Researcher: The target is a sulfhydryl oxidase and the binder is a nanobody.

Target sequence: MHSGCPLNRRELGRASWAFLHTMAAFYPEEATPEKQKEMEEFMWTFASVYPCGYCGDTTWQEMMRHPPQVKTRSEFTQWMCELHNEVNDRLGKEQFDCSKVEERWRTGPPDGSCK

Starting nanobody: QVQLVESGGGLVQAGGSLRLSCAASGYTGKYYAMGWFRQAPGKEREGVAAMRESDGSLLYADSVKGRFTISRDKGKNTVYLQMDSLKPEDTATYYCAALPLKPGGRISIQWGQGTQVTVSS

Here is the predicted structure of the unmutated complex.
């Protein structure tokens, strides 16, 4: 936290998405059935406790339409990106290219410009 | 612990109707939501209609709005999907889903075995 002030809704959203995308990027390449159930329950529970009623309602609606895909890292990272893009679309924000999720959240650009 | 049994699927001509039922048993706690999903061959499972228990909110996929109606019995262990004006595109296996609230406020999703709906042109 920068100033000792509580995060506003936009700042919390950015932090939350950064966590979720990073979590997905480091998910097992092939998840065990136990890990799959654990992550499925986490995603539903996360949406239900998120401290913004409208944000939580939007997320639950999109998760009802497209439930968490938790069998593999590839599926989960794609699902997370698509969820984020649906939320961004409702907010009039730019779409992220979901083919770039590993670069964006795990490995960095191929030119090595991130230290 | 929740057991979900779907019924009411079958073969129907385009423009026809079917009513799906889903009986829930084996769980006496609260649900976060209940709903219907479908999966066509080669496609991901997608939500069709859902009902959130806390406030009665309804959700429909855009492709089924005005044609499908989700409802629930008073007494509350059975959820229905009335499907009218069926199209060949509605052909899929339809799954009932329940999201029970578990201790500690955790939510999971439980699936039925599915019932086939085939809409011929």
């Amino acid at each position: 936290m920068h100033s000792g002030c509580p995060l506003n809704r936009r700042e919390l959203g950015r932090a939350s998405w950064a966590f979720l995308h990073t979590m997905a990027a480091f998910y097992p390449e092939e998840a065990t059935p136990e890990k799959q159930k654990e992550m499925e329950e986490f995603m539903w529970t996360f949406a239900s406790v998120y401290p913004c009623g409208y944000c939580g309602d939007t997320t639950w609606q999109e998760m009802m339409r497209h439930p968490p895909q938790v069998k593999t890292r590839s599926e989960f990272t794609q699902w997370m990106c698509e969820l984020h893009n649906e939320v961004n679309d409702r907010l009039g924000k730019e779409q992220f290219d979901c083919s770039k999720v590993e670069e964006r959240w795990r490995t960095g650009p191929p030119d090595g410009s991130c230290k | 612990q929740v057991q979900l049994v779907e019924s009411g699927g079958g073969l129907v001509q385009a423009g026809g109707s079917l009513r799906l039922s889903c009986a829930a048993s084996g769980y006496t706690g609260k649900y976060y939501a209940m709903g219907w999903f479908r999966q066509a061959p080669g496609k991901e499972r997608e939500g069709v209609a859902a009902m959130r228990e806390s406030d009665g909110s309804l959700l429909y996929a855009d492709s089924v709005k005005g044609r499908f109606t989700i409802s629930r019995d008073k007494g509350k262990n059975t959820v229905y999907l009335q499907m009218d004006s069926l199209k060949p595109e509605d052909t899929a296996t339809y799954y009932c889903a329940a999201l029970p609230l578990k201790p500690g406020g955790r939510i999971s999703i439980q699936w039925g075995q599915g019932t086939q709906v085939t809409v011929s042109s």

How does the starting design sit?

Modeller: All the structures and outcomes here are computed, not measured, so real binding may differ. Numbering runs sequentially along each chain and follows no antibody scheme.

The nanobody covers a mostly helical surface. In its CDR2, Arg52 forms a salt bridge with target Asp57 and lies against Trp60, while Ala50 meets target Trp60 and Met64, and Leu59 rests on target Gln61, Met64 and Arg65. Tyr32 in CDR1 also touches target Trp60. CDR3 spreads over target Glu40, Glu41, Trp44 and Thr45, and the framework meets the target from Met64 to Pro67.

Researcher: What does Arg52→Trp do in the binder's CDR2?

Modeller: It is predicted to destabilize the complex severely. Arginine pairs with target Asp57 while leaning on Trp60, whereas the tryptophan variant cannot be placed reliably on the target. Losing the positive charge is a likely cause, though added bulk may contribute. The starting design remains the baseline, the best so far, on which the next change is made.

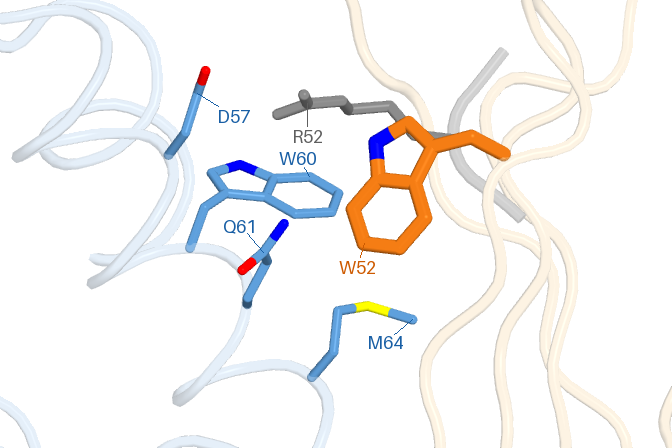
Arg52→Trp, with the old side chain gray, the new one orange, and target Asp57, Trp60, Gln61 and Met64 blue. The close-ups each come from a single predicted structure, whose polar contacts are dashed; the text follows the consensus of the predictions, so the two can differ.

Researcher: And Ile107→Tyr, in CDR3?

Modeller: Predicted binding is essentially unchanged. Both residues make a backbone hydrogen bond to target Thr45, but isoleucine touches target Trp44 and tyrosine touches Ser48. Binder Ser108 also gains a hydrogen bond to target Lys37. It looks like an even trade, and the baseline keeps isoleucine.

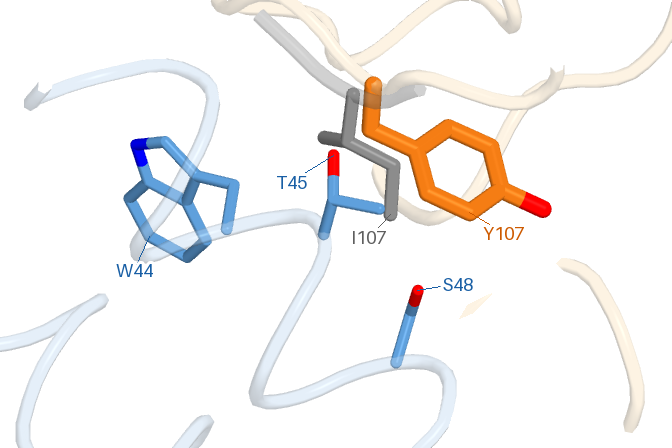
Ile107→Tyr beside target Trp44, Thr45 and Ser48.

Researcher: How does Tyr32→Phe fare in CDR1?

Modeller: This step is predicted to be neutral. Either ring rests against target Trp60, suggesting that the hydroxyl adds little. A close approach between the positive charges of binder Lys65 and target Arg65 disappears, with no evident benefit. Tyr32 stays.

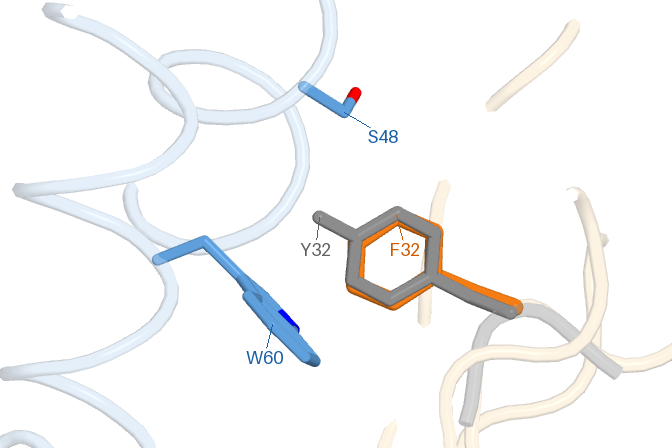
Tyr32→Phe with target Ser48 and Trp60.

Researcher: What about Leu59→Tyr in CDR2?

Modeller: Predicted binding is improved. Tyrosine keeps leucine's contacts with target Gln61, Met64 and Arg65 and also reaches Trp60. The neighbouring binder Leu58 gains a backbone hydrogen bond to target Gln61, and binder Lys65 is no longer close to target Arg65. The broader ring probably covers this stretch of helix more fully. Tyr59 enters the baseline.

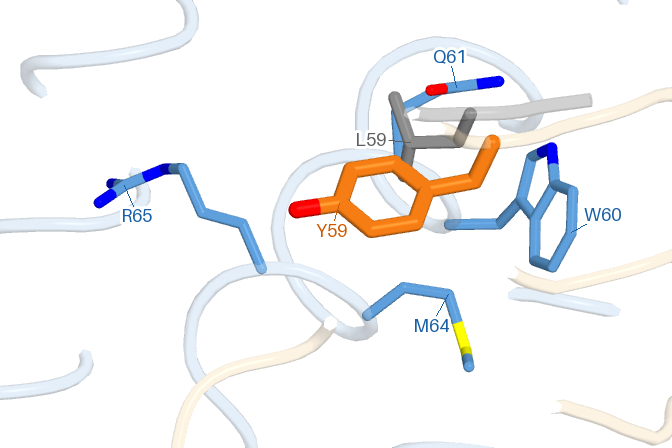
Leu59→Tyr alongside target Trp60, Gln61, Met64 and Arg65.

Researcher: What comes of Arg106→Tyr in CDR3?

Modeller: It comes out about level by the score. In this baseline, arginine only grazes target Glu41 and Thr45. Tyrosine lies against Glu41 and hydrogen bonds to it, and binder Ser108 and Ile109 gain hydrogen bonds to the same glutamate. The contacts don't explain why this brings no advantage. Arg106 is retained.

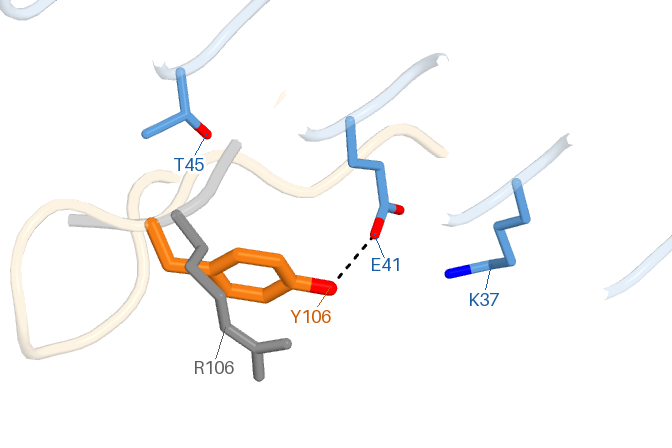
Arg106→Tyr near target Lys37, Glu41 and Thr45.

Researcher: And Tyr32→Trp in CDR1?

Modeller: The predicted effect is neutral. Tyr32 now sits against target Trp44 and Ser48. Tryptophan keeps those partners and adds target Trp60, while binder Leu99 picks up target Met64. The site seems to accept aromatic rings of different sizes without preferring any, and the change is not carried forward.

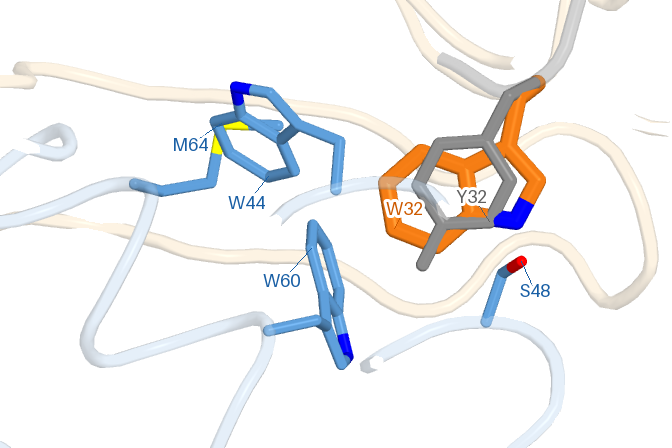
Tyr32→Trp among target Trp44, Ser48, Trp60 and Met64.

Researcher: What does Lys102→Arg do in CDR3?

Modeller: It leaves predicted binding about the same. Neither side chain holds a steady contact with the target in this pose, so exchanging one positive residue for another presumably alters little. The baseline stands.

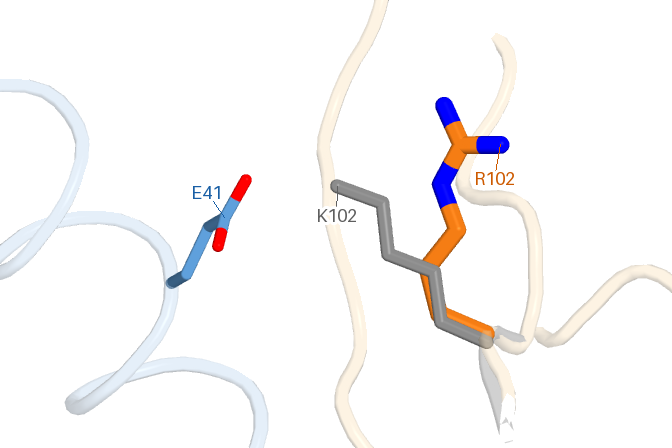
Lys102→Arg shown with target Glu41.

Researcher: How about Ala50→Tyr in CDR2?

Modeller: That is predicted to be strongly deleterious. Alanine's methyl group tucks against target Trp60 and Met64, whereas tyrosine meets Gln61 and Met64. The surroundings rearrange too: binder Arg52 loses target Trp60, and binder Tyr32 exchanges target Trp44 for Trp60. Binder Leu99 and Trp111 gain contacts with target Trp60 and Pro67 respectively, and binder Asp55 is no longer near the like charge of target Asp57, but these do not compensate. The ring is probably too large for this spot. Ala50 stays.

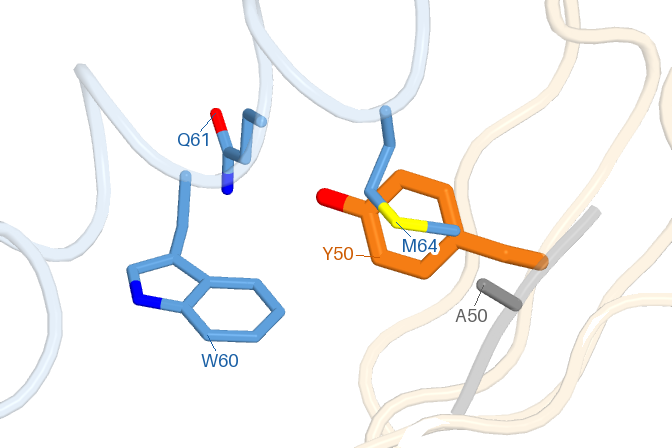
Ala50→Tyr with target Trp60, Gln61 and Met64.

Researcher: What happens with Arg52→Ser in CDR2?

Modeller: Predicted binding is sharply reduced, and no dependable bound arrangement emerges. Serine is short and uncharged, so it cannot reproduce the salt bridge to target Asp57 and offers little surface to Trp60. Since both a small and a large replacement do badly, the loss of arginine itself seems to be the problem. The change is dropped.

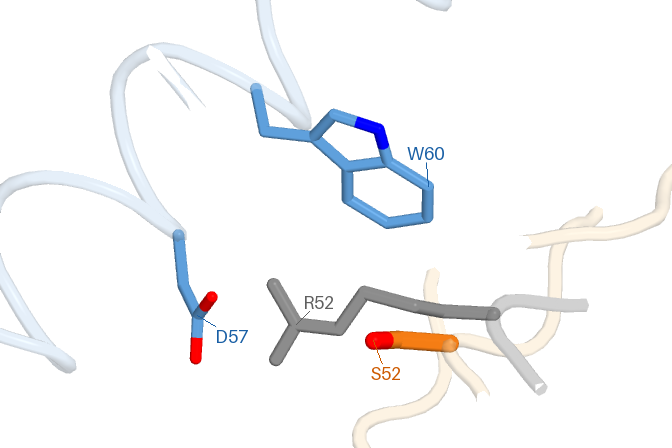
Arg52→Ser beside target Asp57 and Trp60.

Researcher: And Ser108→Tyr in CDR3?

Modeller: It is neither superior nor inferior by the score. Serine and tyrosine both touch target Glu41, and elsewhere binder Leu99 gains contact with target Met64. The ring finds no new partner, which may be why its size makes so little difference. Ser108 remains.

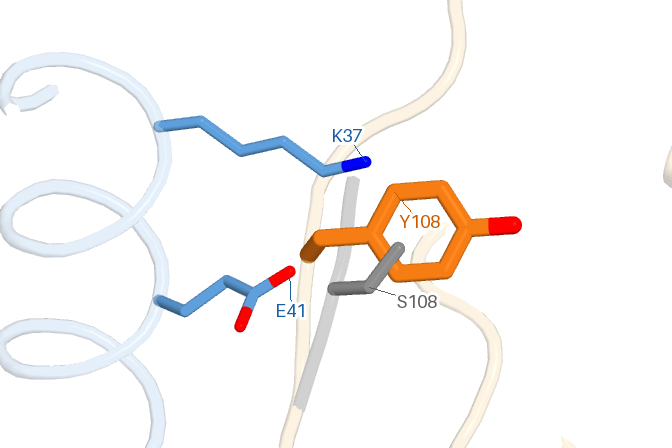
Ser108→Tyr near target Lys37 and Glu41.

Researcher: How does Leu99→Gly fare in CDR3?

Modeller: This step is predicted to destabilize the complex greatly. Leucine makes a hydrophobic contact with target Trp44, and with glycine the nanobody's position becomes uncertain. Removing the side chain may leave a gap and loosen the loop. The baseline keeps Leu99.

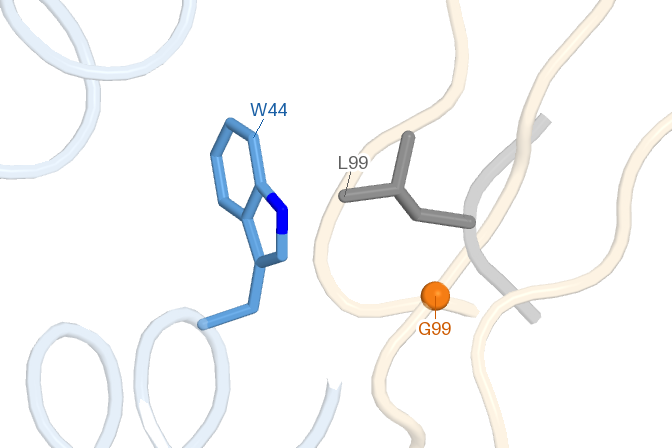
Leu99→Gly next to target Trp44.

Researcher: What about Ile109→Val, further along CDR3?

Modeller: It is predicted to be beneficial. Isoleucine touches target Glu40 and makes a backbone hydrogen bond to Lys37, while valine sits against target Glu40 and Trp44. New hydrogen bonds link binder Ser108 to target Glu41 and binder Trp111 to target Glu40. Trimming one carbon may let this end of the loop settle better against the helix. Val109 joins Tyr59 in the baseline.

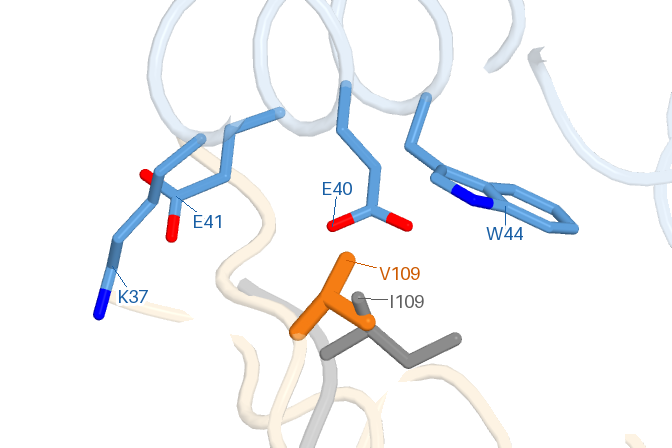
Ile109→Val with target Lys37, Glu40, Glu41 and Trp44.

Researcher: What does Leu99→Pro do in CDR3?

Modeller: The variant is far inferior by the score. Where leucine rests on target Trp44, proline yields no trustworthy model of the complex. Proline restricts the backbone and glycine frees it, yet both fare poorly, which points to the missing leucine side chain, although either could also distort the loop. Leu99 stays.

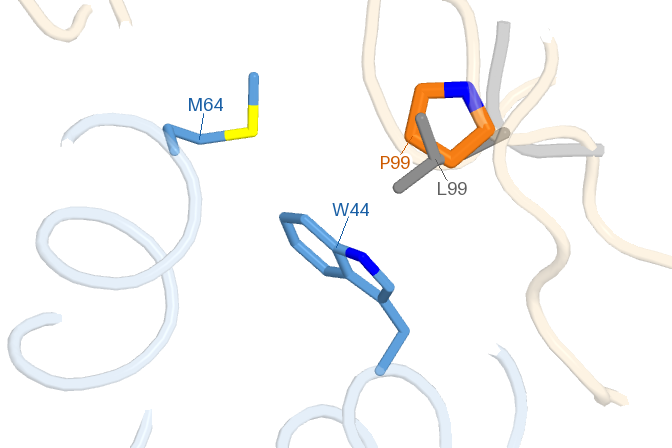
Leu99→Pro alongside target Trp44 and Met64.

Researcher: And Arg52→Phe in CDR2?

Modeller: Predicted binding is greatly reduced, leaving the nanobody without a well-defined placement. A phenyl ring could in principle stack with target Trp60, but it cannot form a salt bridge with Asp57. That missing charge is common to tryptophan, serine and phenylalanine, making it the simplest explanation. Arg52 is retained.

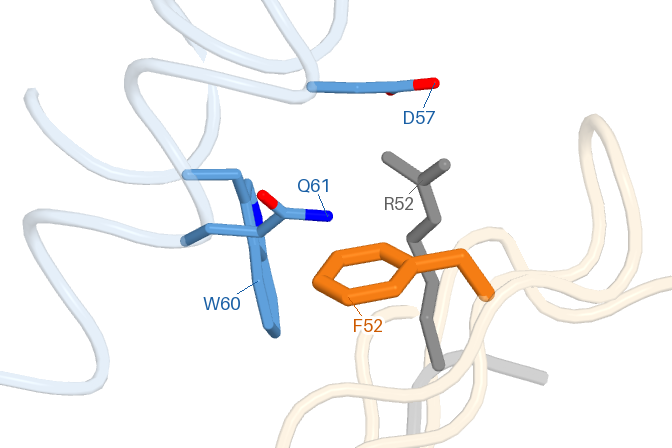
Arg52→Phe near target Asp57, Trp60 and Gln61.

Researcher: What comes of Ile107→Asp in CDR3?

Modeller: It is predicted to be highly deleterious. Isoleucine lies against target Trp44, with a backbone hydrogen bond to Thr45, but the aspartate variant's pose is too uncertain for contacts to be read. As tyrosine is tolerated here, the trouble is plausibly a small, negative side chain facing an aromatic surface near target Glu41. Ile107 remains.

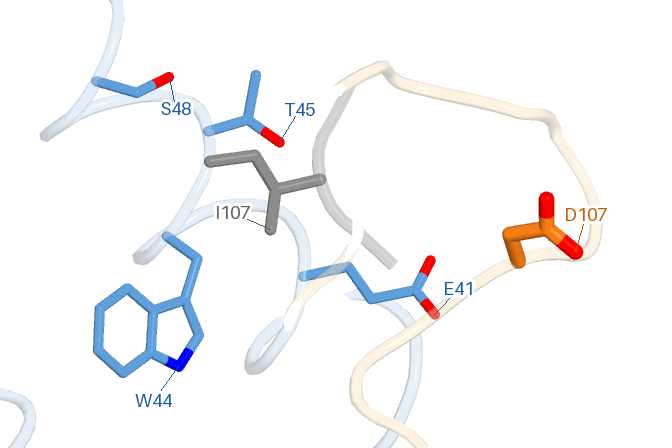
Ile107→Asp laid onto the earlier design's pose, with target Glu41, Trp44, Thr45 and Ser48.

Researcher: How about Arg106→Trp in CDR3?

Modeller: This change is predicted to stabilize the complex. In the current baseline, arginine forms a salt bridge with target Glu41. Tryptophan replaces that with a hydrogen bond and spreads across target Glu41, Phe42 and Thr45, while binder Val109 gains contact with Glu41. Tyrosine also hydrogen bonds to that glutamate yet is neutral, so the indole's wider reach may be what counts, though that comparison involves an earlier baseline. Trp106 is carried forward.

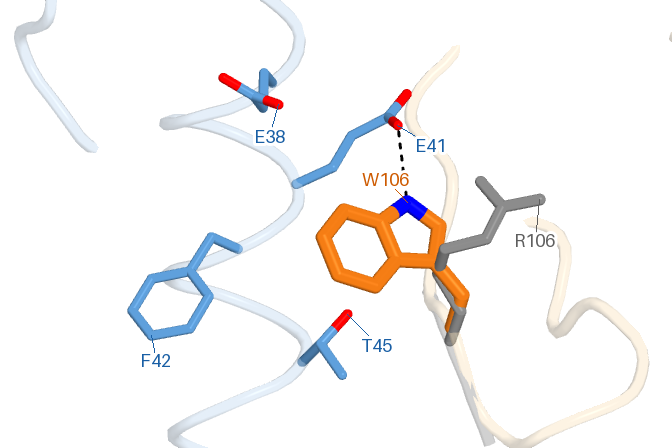
Arg106→Trp among target Glu38, Glu41, Phe42 and Thr45.

Researcher: And Pro100→Leu in CDR3?

Modeller: Predicted binding is effectively unchanged. Neither residue keeps in touch with the target. A hydrogen bond between binder Glu44 and target His66 is lost at no apparent cost. Pro100 stays.

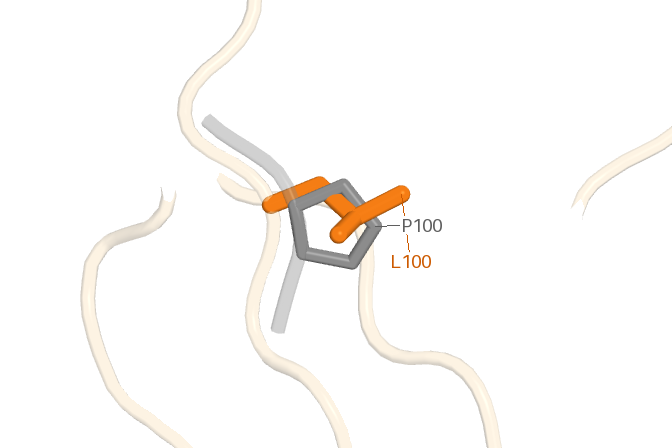
Pro100→Leu, with no target residue close enough to be drawn.

Researcher: Which design is best overall?

Modeller: The one carrying Leu59→Tyr/Arg106→Trp/Ile109→Val. It is far superior to the start by the score, and its interface is predicted with confidence.

Final nanobody: QVQLVESGGGLVQAGGSLRLSCAASGYTGKYYAMGWFRQAPGKEREGVAAMRESDGSLYYADSVKGRFTISRDKGKNTVYLQMDSLKPEDTATYYCAALPLKPGGWISVQWGQGTQVTVSS

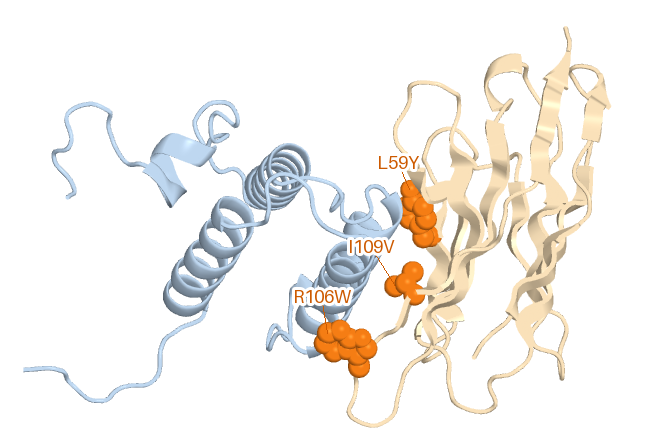
The whole final complex, with the target pale blue, the binder pale orange, and the side chains that differ from the start as orange spheres.

Researcher: So what does this target want from a binder?

Modeller: The predictions favor close coverage of the surfaces around target Trp60 and Trp44. At the first, they favor arginine at binder position 52 to pair with target Asp57, a small residue such as alanine at 50, and tyrosine at 59 lying along the helix.

At the second, they favor leucine at binder position 99, a sizeable uncharged residue such as isoleucine or tyrosine at 107, and compact valine at 109. Tryptophan at 106 extends the coverage to target Phe42 while hydrogen bonding to Glu41. Binder position 32 accepts each aromatic ring tried, and the changes at 100, 102 and 108 make little predicted difference, so extra contacts or bulk alone need not help.

The predictions argue against removing the charge at binder position 52, crowding 50 with a ring, putting glycine or proline at 99, or placing an acidic side chain at 107.